Q: The target is an EfeO-type cupredoxin-like domain-containing protein from Pseudomonadota, possibly just one domain of it: MRDTTGVSRMRFVSVVSPLWLAACVFVPHAQAQDPVHLEVRDHHFTPDHFTVPAGQRFLIVLDNHDDTTDEFESYDLKFEKIVVPGGTITVHAGPLHPGTYKFFDDYHPDQATGTVTVTQEP

The starting binder is an antibody Fv: VH: EVQLVQSGAEVKKPGSSVKVSCKASGGTFYKDVYSWVRQAPGQGLEWMGGIFPGLDTINYAQKFQGRVTITADESTSTAYMELSSLRSEDTAVYYCARLFLREDLGGTSWGQGTLVTVSS VL: NFMLTQPHSVSESPGKTVTISCTRSSGSISGNYIYWYQQRPGSAPTTVIYRNDKRASGVPDRFSGSIDSSSNSASLTISGLKTEDEADYYCQSQDSSTFIGVFGGGTKLTVL

In silico complex, binder last:
């Protein structure tokens, strides 16, 4: 789901001047997504599944509601962050190809698992 | 099997320093907490300080603040404790203890202990 | 800044049940996790109970841990006492965020 924030794009702009013959390069920016909000509580993620569009960068914000240290880890998404009791962490993810990507809490790996489904945009 | 192996016994003079090592095997080194606990002859266990390498968190007991330095080296999976300005009352067995934060690993694993004798 | 108080010694006959108390002087006993360690003469401590009431691997089910908020204490209970249970027992309070650990003074258990 896309954030209501604006989309910035940069395009190639050629400005002809002998002194300033540098082309202005505008690189399109990917649209920002609203942060995905997760919790870990009683050794489970909530939600334990969510969907994002392919080709987009996104943020995941995780709140730890347990009274013990927890972790947010994904081999598929290539991140690992430890979160203290009552703490909050932010993870940058994407852009990704369509598919299903796993995440887990290595302090409770049999209980605290989840997935991200990445879908092709129309 | 997870194990903690500590460096050997040391005899030190008052005013000197000692650095004890604690090599961890098994598990993931930076994901657990490494504490140092000492025991003087005939006495109980005394917490000195600890380090959580995964969060770079270090805490010391007030009694040892300013004399103790605890470090960790992830490349060798080794925790260290250095105690400076040694006195005869620092004669003790020094233990490292690994607190597993993963619930199914059974809490705390202990090293074999390192006797440090401070004598003039 | 608090202390954990344990009885200096306890004794009981084989086959009986003993309870070792661990009382917190200020703040709530439930504010931190409680660990119990067994130490035999000349040996390093070993973990018996972690996180209040969980037995460490290989610890017989006759060992149990509990928390009593009304007395602000933790307890280690050993039923069906055996002579091999004779040891020193320490409680420890561990802060879940800072991992600062406070030990009780220890209790010598004699089985006879």

How does it sit on the target?

A: All structures and binding changes here are computed, and none is confirmed by measurement. H: and L: mark the binder's heavy and light chains, numbered sequentially rather than by an antibody scheme. Residues without a prefix belong to the target.

H:K31 forms salt bridges with an acidic cluster of E71, E73, E80 and D106, and meets Y107 through packing and a backbone hydrogen bond. Beside it, H:Y30 hydrogen-bonds to E80. In CDR-H2, H:F52 covers T69 and I82, and H:L55 also rests on I82. In CDR-H3, H:L101 lies against T69 and Y107, H:R102 against Y107 and P109, and H:E103 against the target's H108. L:Y33 touches T68 and hydrogen-bonds to D67, while L:S96 bonds to the D67 backbone.

Q: Does H:K31R with H:E103S strengthen, weaken or preserve binding?

A: It weakens it greatly, by this prediction, and the variant cannot be placed reliably. Arginine keeps the charge, but its broad tip may fit the acidic cluster less well than lysine's compact one. Shortening H:E103 beside H108 could also matter. The starting design remains the current lead.

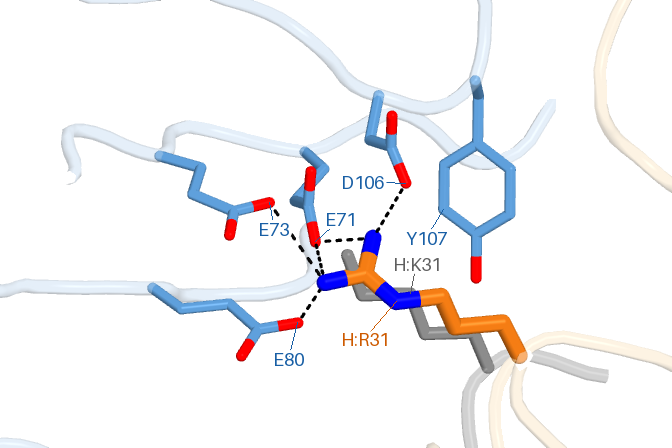
H:K31R is shown with the old side chain in gray, the new in orange, and target E71, E73, E80, D106 and Y107 in blue. Dashes in these pictures mark polar contacts in a single prediction; only those that persist from model to model count as bonds in the text.

Q: How do H:F52M, L:Y33R and L:F99Y alter the interaction?

A: The predicted interaction is sharply diminished, with no dependable binding mode. Flexible methionine may cover T69 and I82 less well than a flat ring, though the light-chain mutations near D67 and T69 could equally be responsible.

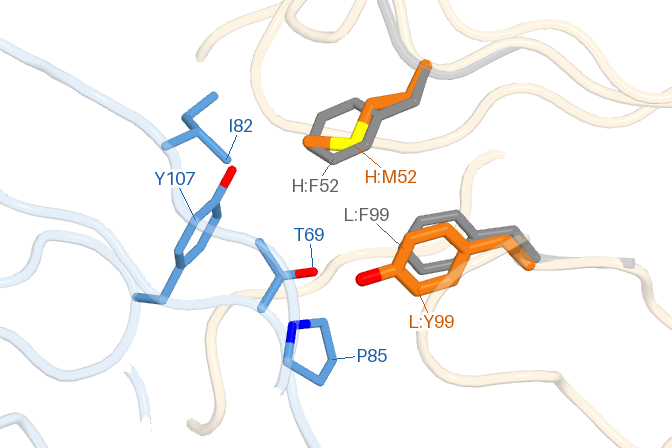
H:F52M and L:F99Y are overlaid on the earlier pose, near target T69, I82, P85 and Y107.

Q: Stronger or weaker with H:L101I, H:R102I and L:Y33H?

A: Much weaker, as modelled, and the placement is uncertain. Isoleucine branches close to the backbone, so an adjacent pair may disturb the loop lying on Y107. The shorter histidine also might not reach D67.

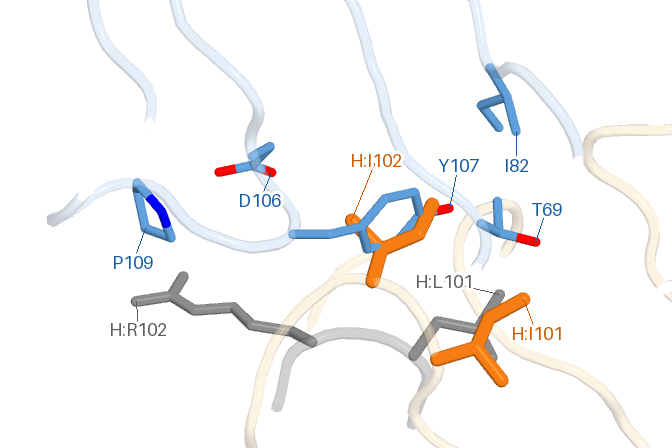
H:L101I and H:R102I are overlaid on the earlier pose, near target T69, Y107 and P109.

Q: Imagine the current lead with H:G54W, H:L55M and H:E103K. How would its affinity compare?

A: Far lower affinity is expected. There is no trustworthy complex to inspect, but tryptophan in place of glycine could crowd the loop where H:L55 meets I82. The charge reversal beside H108 is another possible cause.

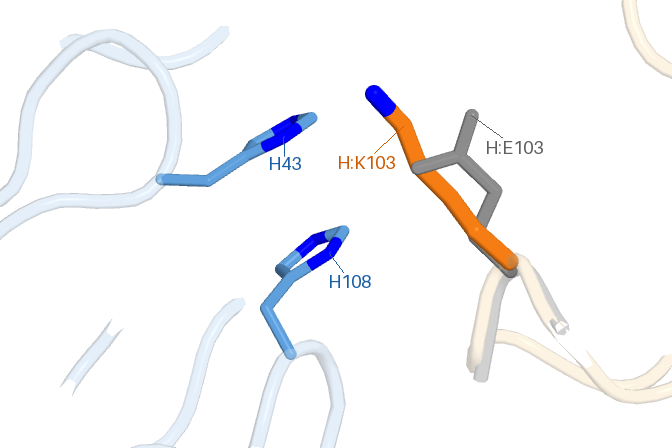
H:E103K is overlaid on the earlier pose, beside target H43 and H108.

Q: What is your estimate for H:Y30T with L:R51Y?

A: Predicted binding weakens greatly, and no clear orientation emerges. Threonine is probably too short to keep tyrosine's bond to E80. L:R51 only grazes T68, but replacing it removes a positive charge near an acidic surface.

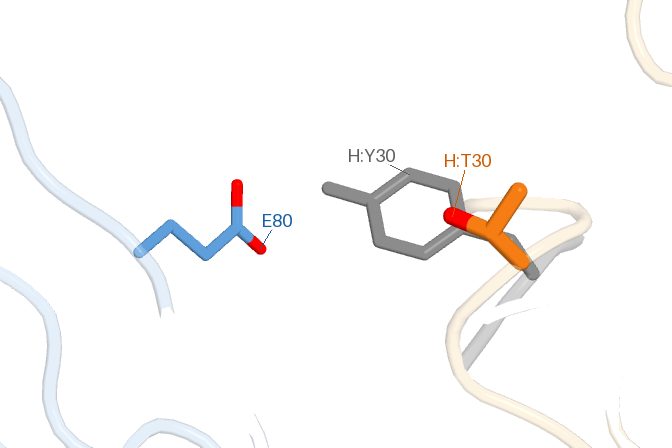
H:Y30T is shown with target E80.

Q: What do H:R102W, L:Y33T and L:S96N do to the interaction?

A: It is diminished in the prediction. H:W102 keeps Y107 but loses P109, and L:T33 gives up D67 and T68. L:N96 retains the D67 backbone bond and reaches P85, while H:E103 gains a hydrogen bond to the target's H43. These gains apparently fall short of the losses.

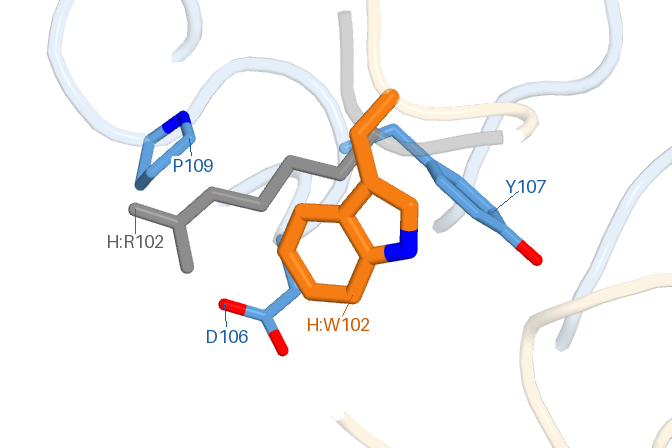
H:R102W is shown with target D106, Y107 and P109.

Q: Is binding stronger or weaker with L:S96R and L:S97I?

A: Stronger, by prediction. L:R96 trades serine's backbone hydrogen bond for packing and a salt bridge with D67. L:I97 rests against P85, which serine only brushes, although H:F52 slips off T69. Pairing a cation with an acid and a nonpolar side chain with proline both make sense, and this round cannot separate them. Both are carried into the current lead.

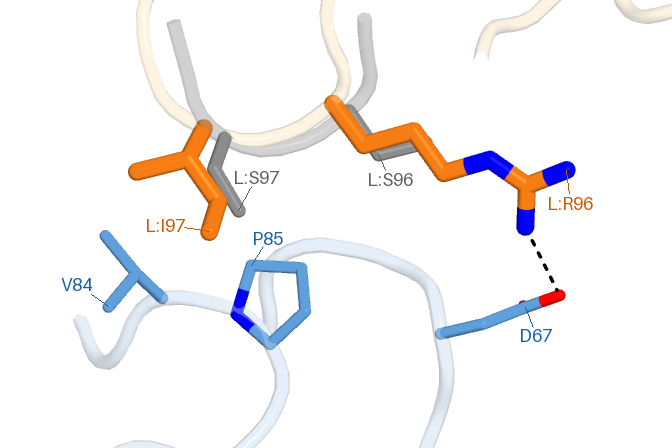
L:S96R and L:S97I are shown with target D67, V84 and P85.

Q: Suppose that lead takes H:L101V, L:G31N and L:G101A. How would affinity compare?

A: Computed affinity is roughly unchanged. Valine meets T69 and Y107 as leucine does, suggesting that a smaller nonpolar group suffices. Neither light-chain position has a lasting target contact before or after, and L:Y33 loses its bond to D67. The lead stays as it is.

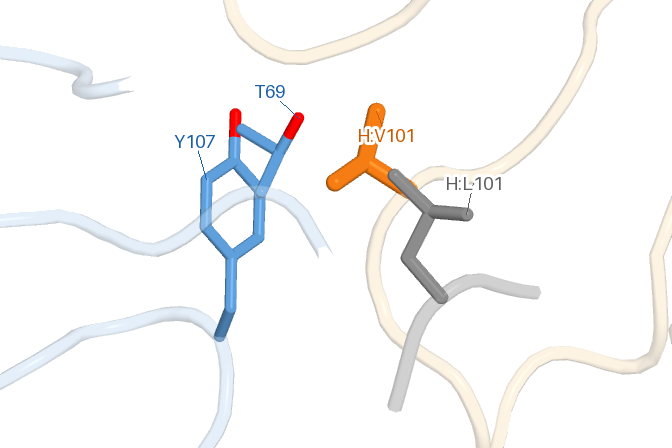
H:L101V is shown with target T69 and Y107.

Q: Would H:K31N, H:G54M and L:Y33T strengthen, weaken or preserve binding?

A: They weaken it severely, by this estimate, leaving no reliable pose. Neutral asparagine cannot replace lysine's salt bridges in the acidic cluster. That is a plausible cause, though added bulk near I82 and the lost ring near T68 may contribute.

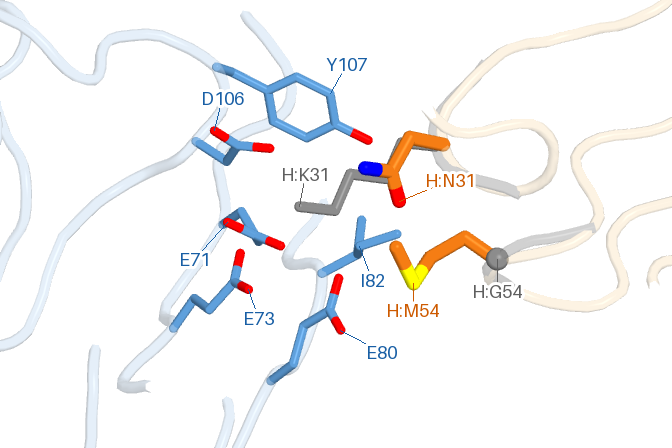
H:K31N and H:G54M are overlaid on the earlier pose, near target E71, E73, E80, I82 and D106.

Q: How does the interaction respond to H:Y30V, H:R102A and H:E103H?

A: The modelled interaction is greatly diminished. H:V30 loses E80 and merely skims I82, while H:A102 keeps Y107 but not P109. H:H103 settles against the target's H43 and H108, which the lead's glutamate only brushes, but that seems too little to compensate.

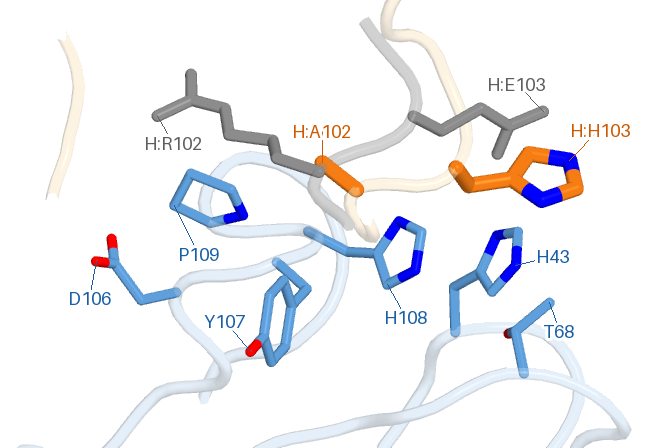
H:E103H and H:R102A are shown with target H43, Y107, H108 and P109.

Q: Which word fits H:F52Y with L:R96K, stronger or weaker?

A: Weaker, as predicted. H:Y52 keeps I82 and adds T69 and a hydrogen bond to Y107. L:K96 keeps the D67 salt bridge and touches T68. CDR-H3 also gains polar contacts with D106, Y107 and H108. However, H:L101 leaves T69, L:I97 leaves P85, and L:Y33 loses its D67 bond. This mixed exchange does not clearly explain the decline.

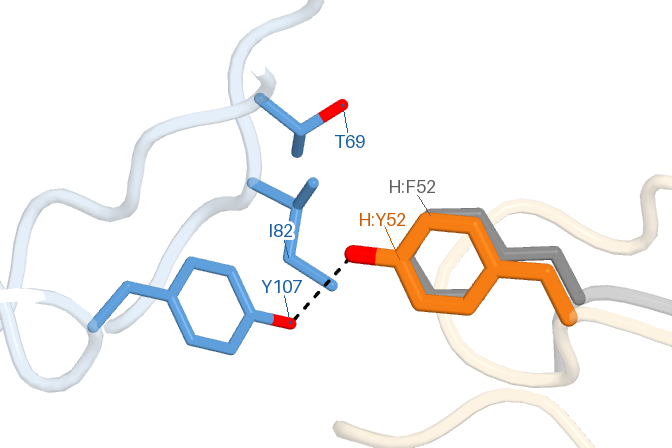
H:F52Y is shown with target T69, I82 and Y107.

Q: Picture the current lead with H:F52S, H:R102S and L:I97P. Where would its affinity fall?

A: Far below the lead's, in the prediction, with the binding mode unresolved. Small polar serines probably cannot replace the packing on I82, Y107 and P109, and proline may reshape the loop facing P85.

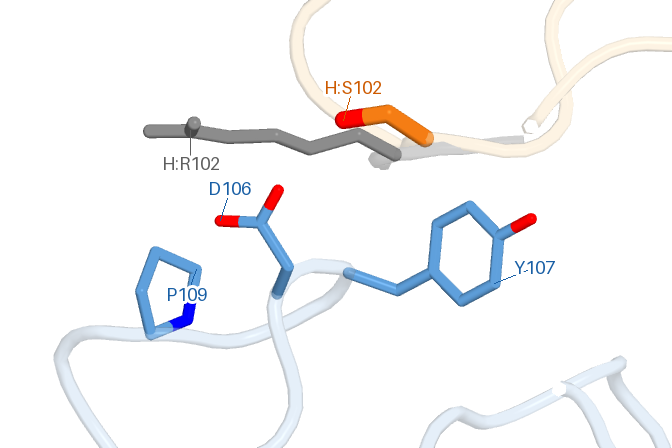
H:R102S is shown with target D106, Y107 and P109.

Q: What is your best estimate for H:F52Y, H:L55I and L:Y33F?

A: Binding is expected to weaken. Both heavy-chain positions still meet I82, and H:Y52 bonds to Y107. L:F33 keeps T68 but lacks the hydroxyl for D67. Both rounds containing H:F52Y fare worse, so its extra hydrogen bond is no guarantee of a gain, although neither tests it alone.

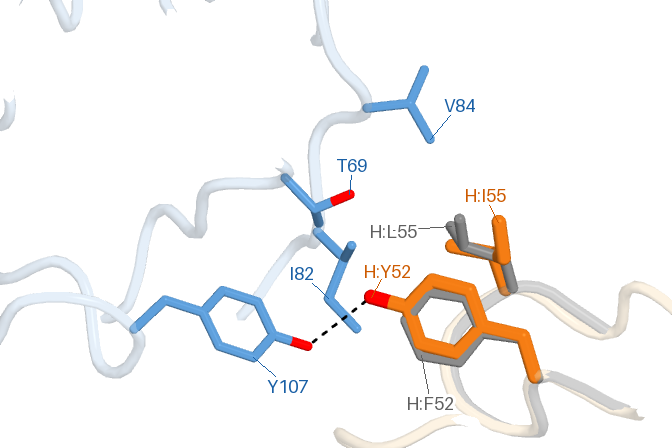
H:F52Y and H:L55I are shown with target T69, I82, V84 and Y107.

Q: How do H:Y30R, H:L101V and L:G101A change the interaction?

A: The predicted interaction is enhanced. H:R30 replaces a hydrogen bond to E80 with a salt bridge, and H:K31 now also presses against E80. H:V101 keeps T69 and Y107, L:A101 stays off the target, and L:Y33 loses its hold on D67 and T68.

More positive charge at the acidic cluster is a plausible explanation, since the other two mutations change little when combined with L:G31N, but no variant isolates H:Y30R. All three join the current lead.

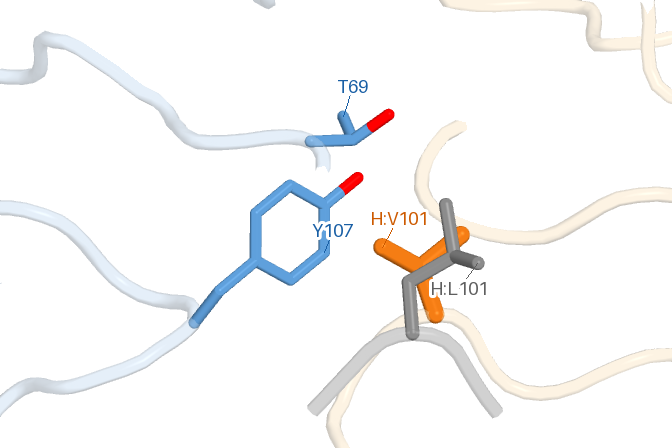
H:L101V is shown beside target T69 and Y107.

Q: Stronger or weaker with L:G31N, L:N32L and L:Y33D?

A: Stronger, as computed. L:Y33 only grazes D67 and T68 in the lead, its two neighbours make no lasting contact, and none of the replacements engages the target steadily. Elsewhere, L:F99 comes to rest on V84 and L:R96 loses its D67 salt bridge. The light-chain loops may shift, but the contacts do not settle why this helps. These mutations are carried forward.

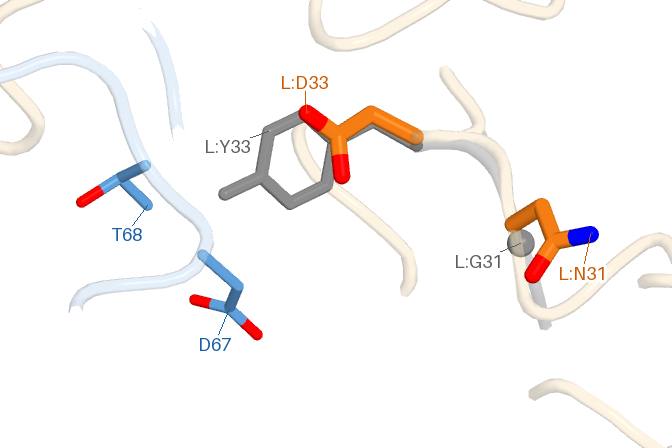
L:Y33D and L:G31N are shown with target D67 and T68.

Q: Which design is best overall?

A: The one combining H:Y30R, H:L101V, L:G31N, L:N32L, L:Y33D, L:S96R, L:S97I and L:G101A. It is predicted to bind far better than the start, with a confidently modelled interface.

Its sequence is: VH: EVQLVQSGAEVKKPGSSVKVSCKASGGTFRKDVYSWVRQAPGQGLEWMGGIFPGLDTINYAQKFQGRVTITADESTSTAYMELSSLRSEDTAVYYCARLFVREDLGGTSWGQGTLVTVSS VL: NFMLTQPHSVSESPGKTVTISCTRSSGSISNLDIYWYQQRPGSAPTTVIYRNDKRASGVPDRFSGSIDSSSNSASLTISGLKTEDEADYYCQSQDRITFIAVFGGGTKLTVL

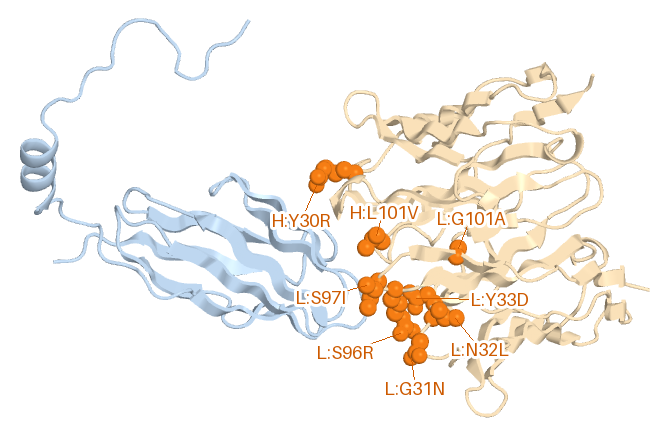
The final complex is shown with the target in pale blue, the binder in pale orange, and side chains that differ from the start as orange spheres.

Q: What does this target want from a binder?

A: The predictions favor positive charge at the acidic cluster, with lysine at H:31 reaching E71, E73, E80 and D106, and arginine at H:30 pairing with E80. Around that, they favor largely nonpolar packing: H:F52 and H:L55 on I82, valine or leucine at H:101 on T69 and Y107, the long H:R102 side chain across Y107 and P109, and L:F99 on V84. Polar bonds to D67 appear dispensable, since the best design does without them.

They disfavor variants that replace H:K31 or H:F52, shorten H:30 or H:102, or add bulk at H:G54. Because those mutations always come with others, each warning is an inference from combinations.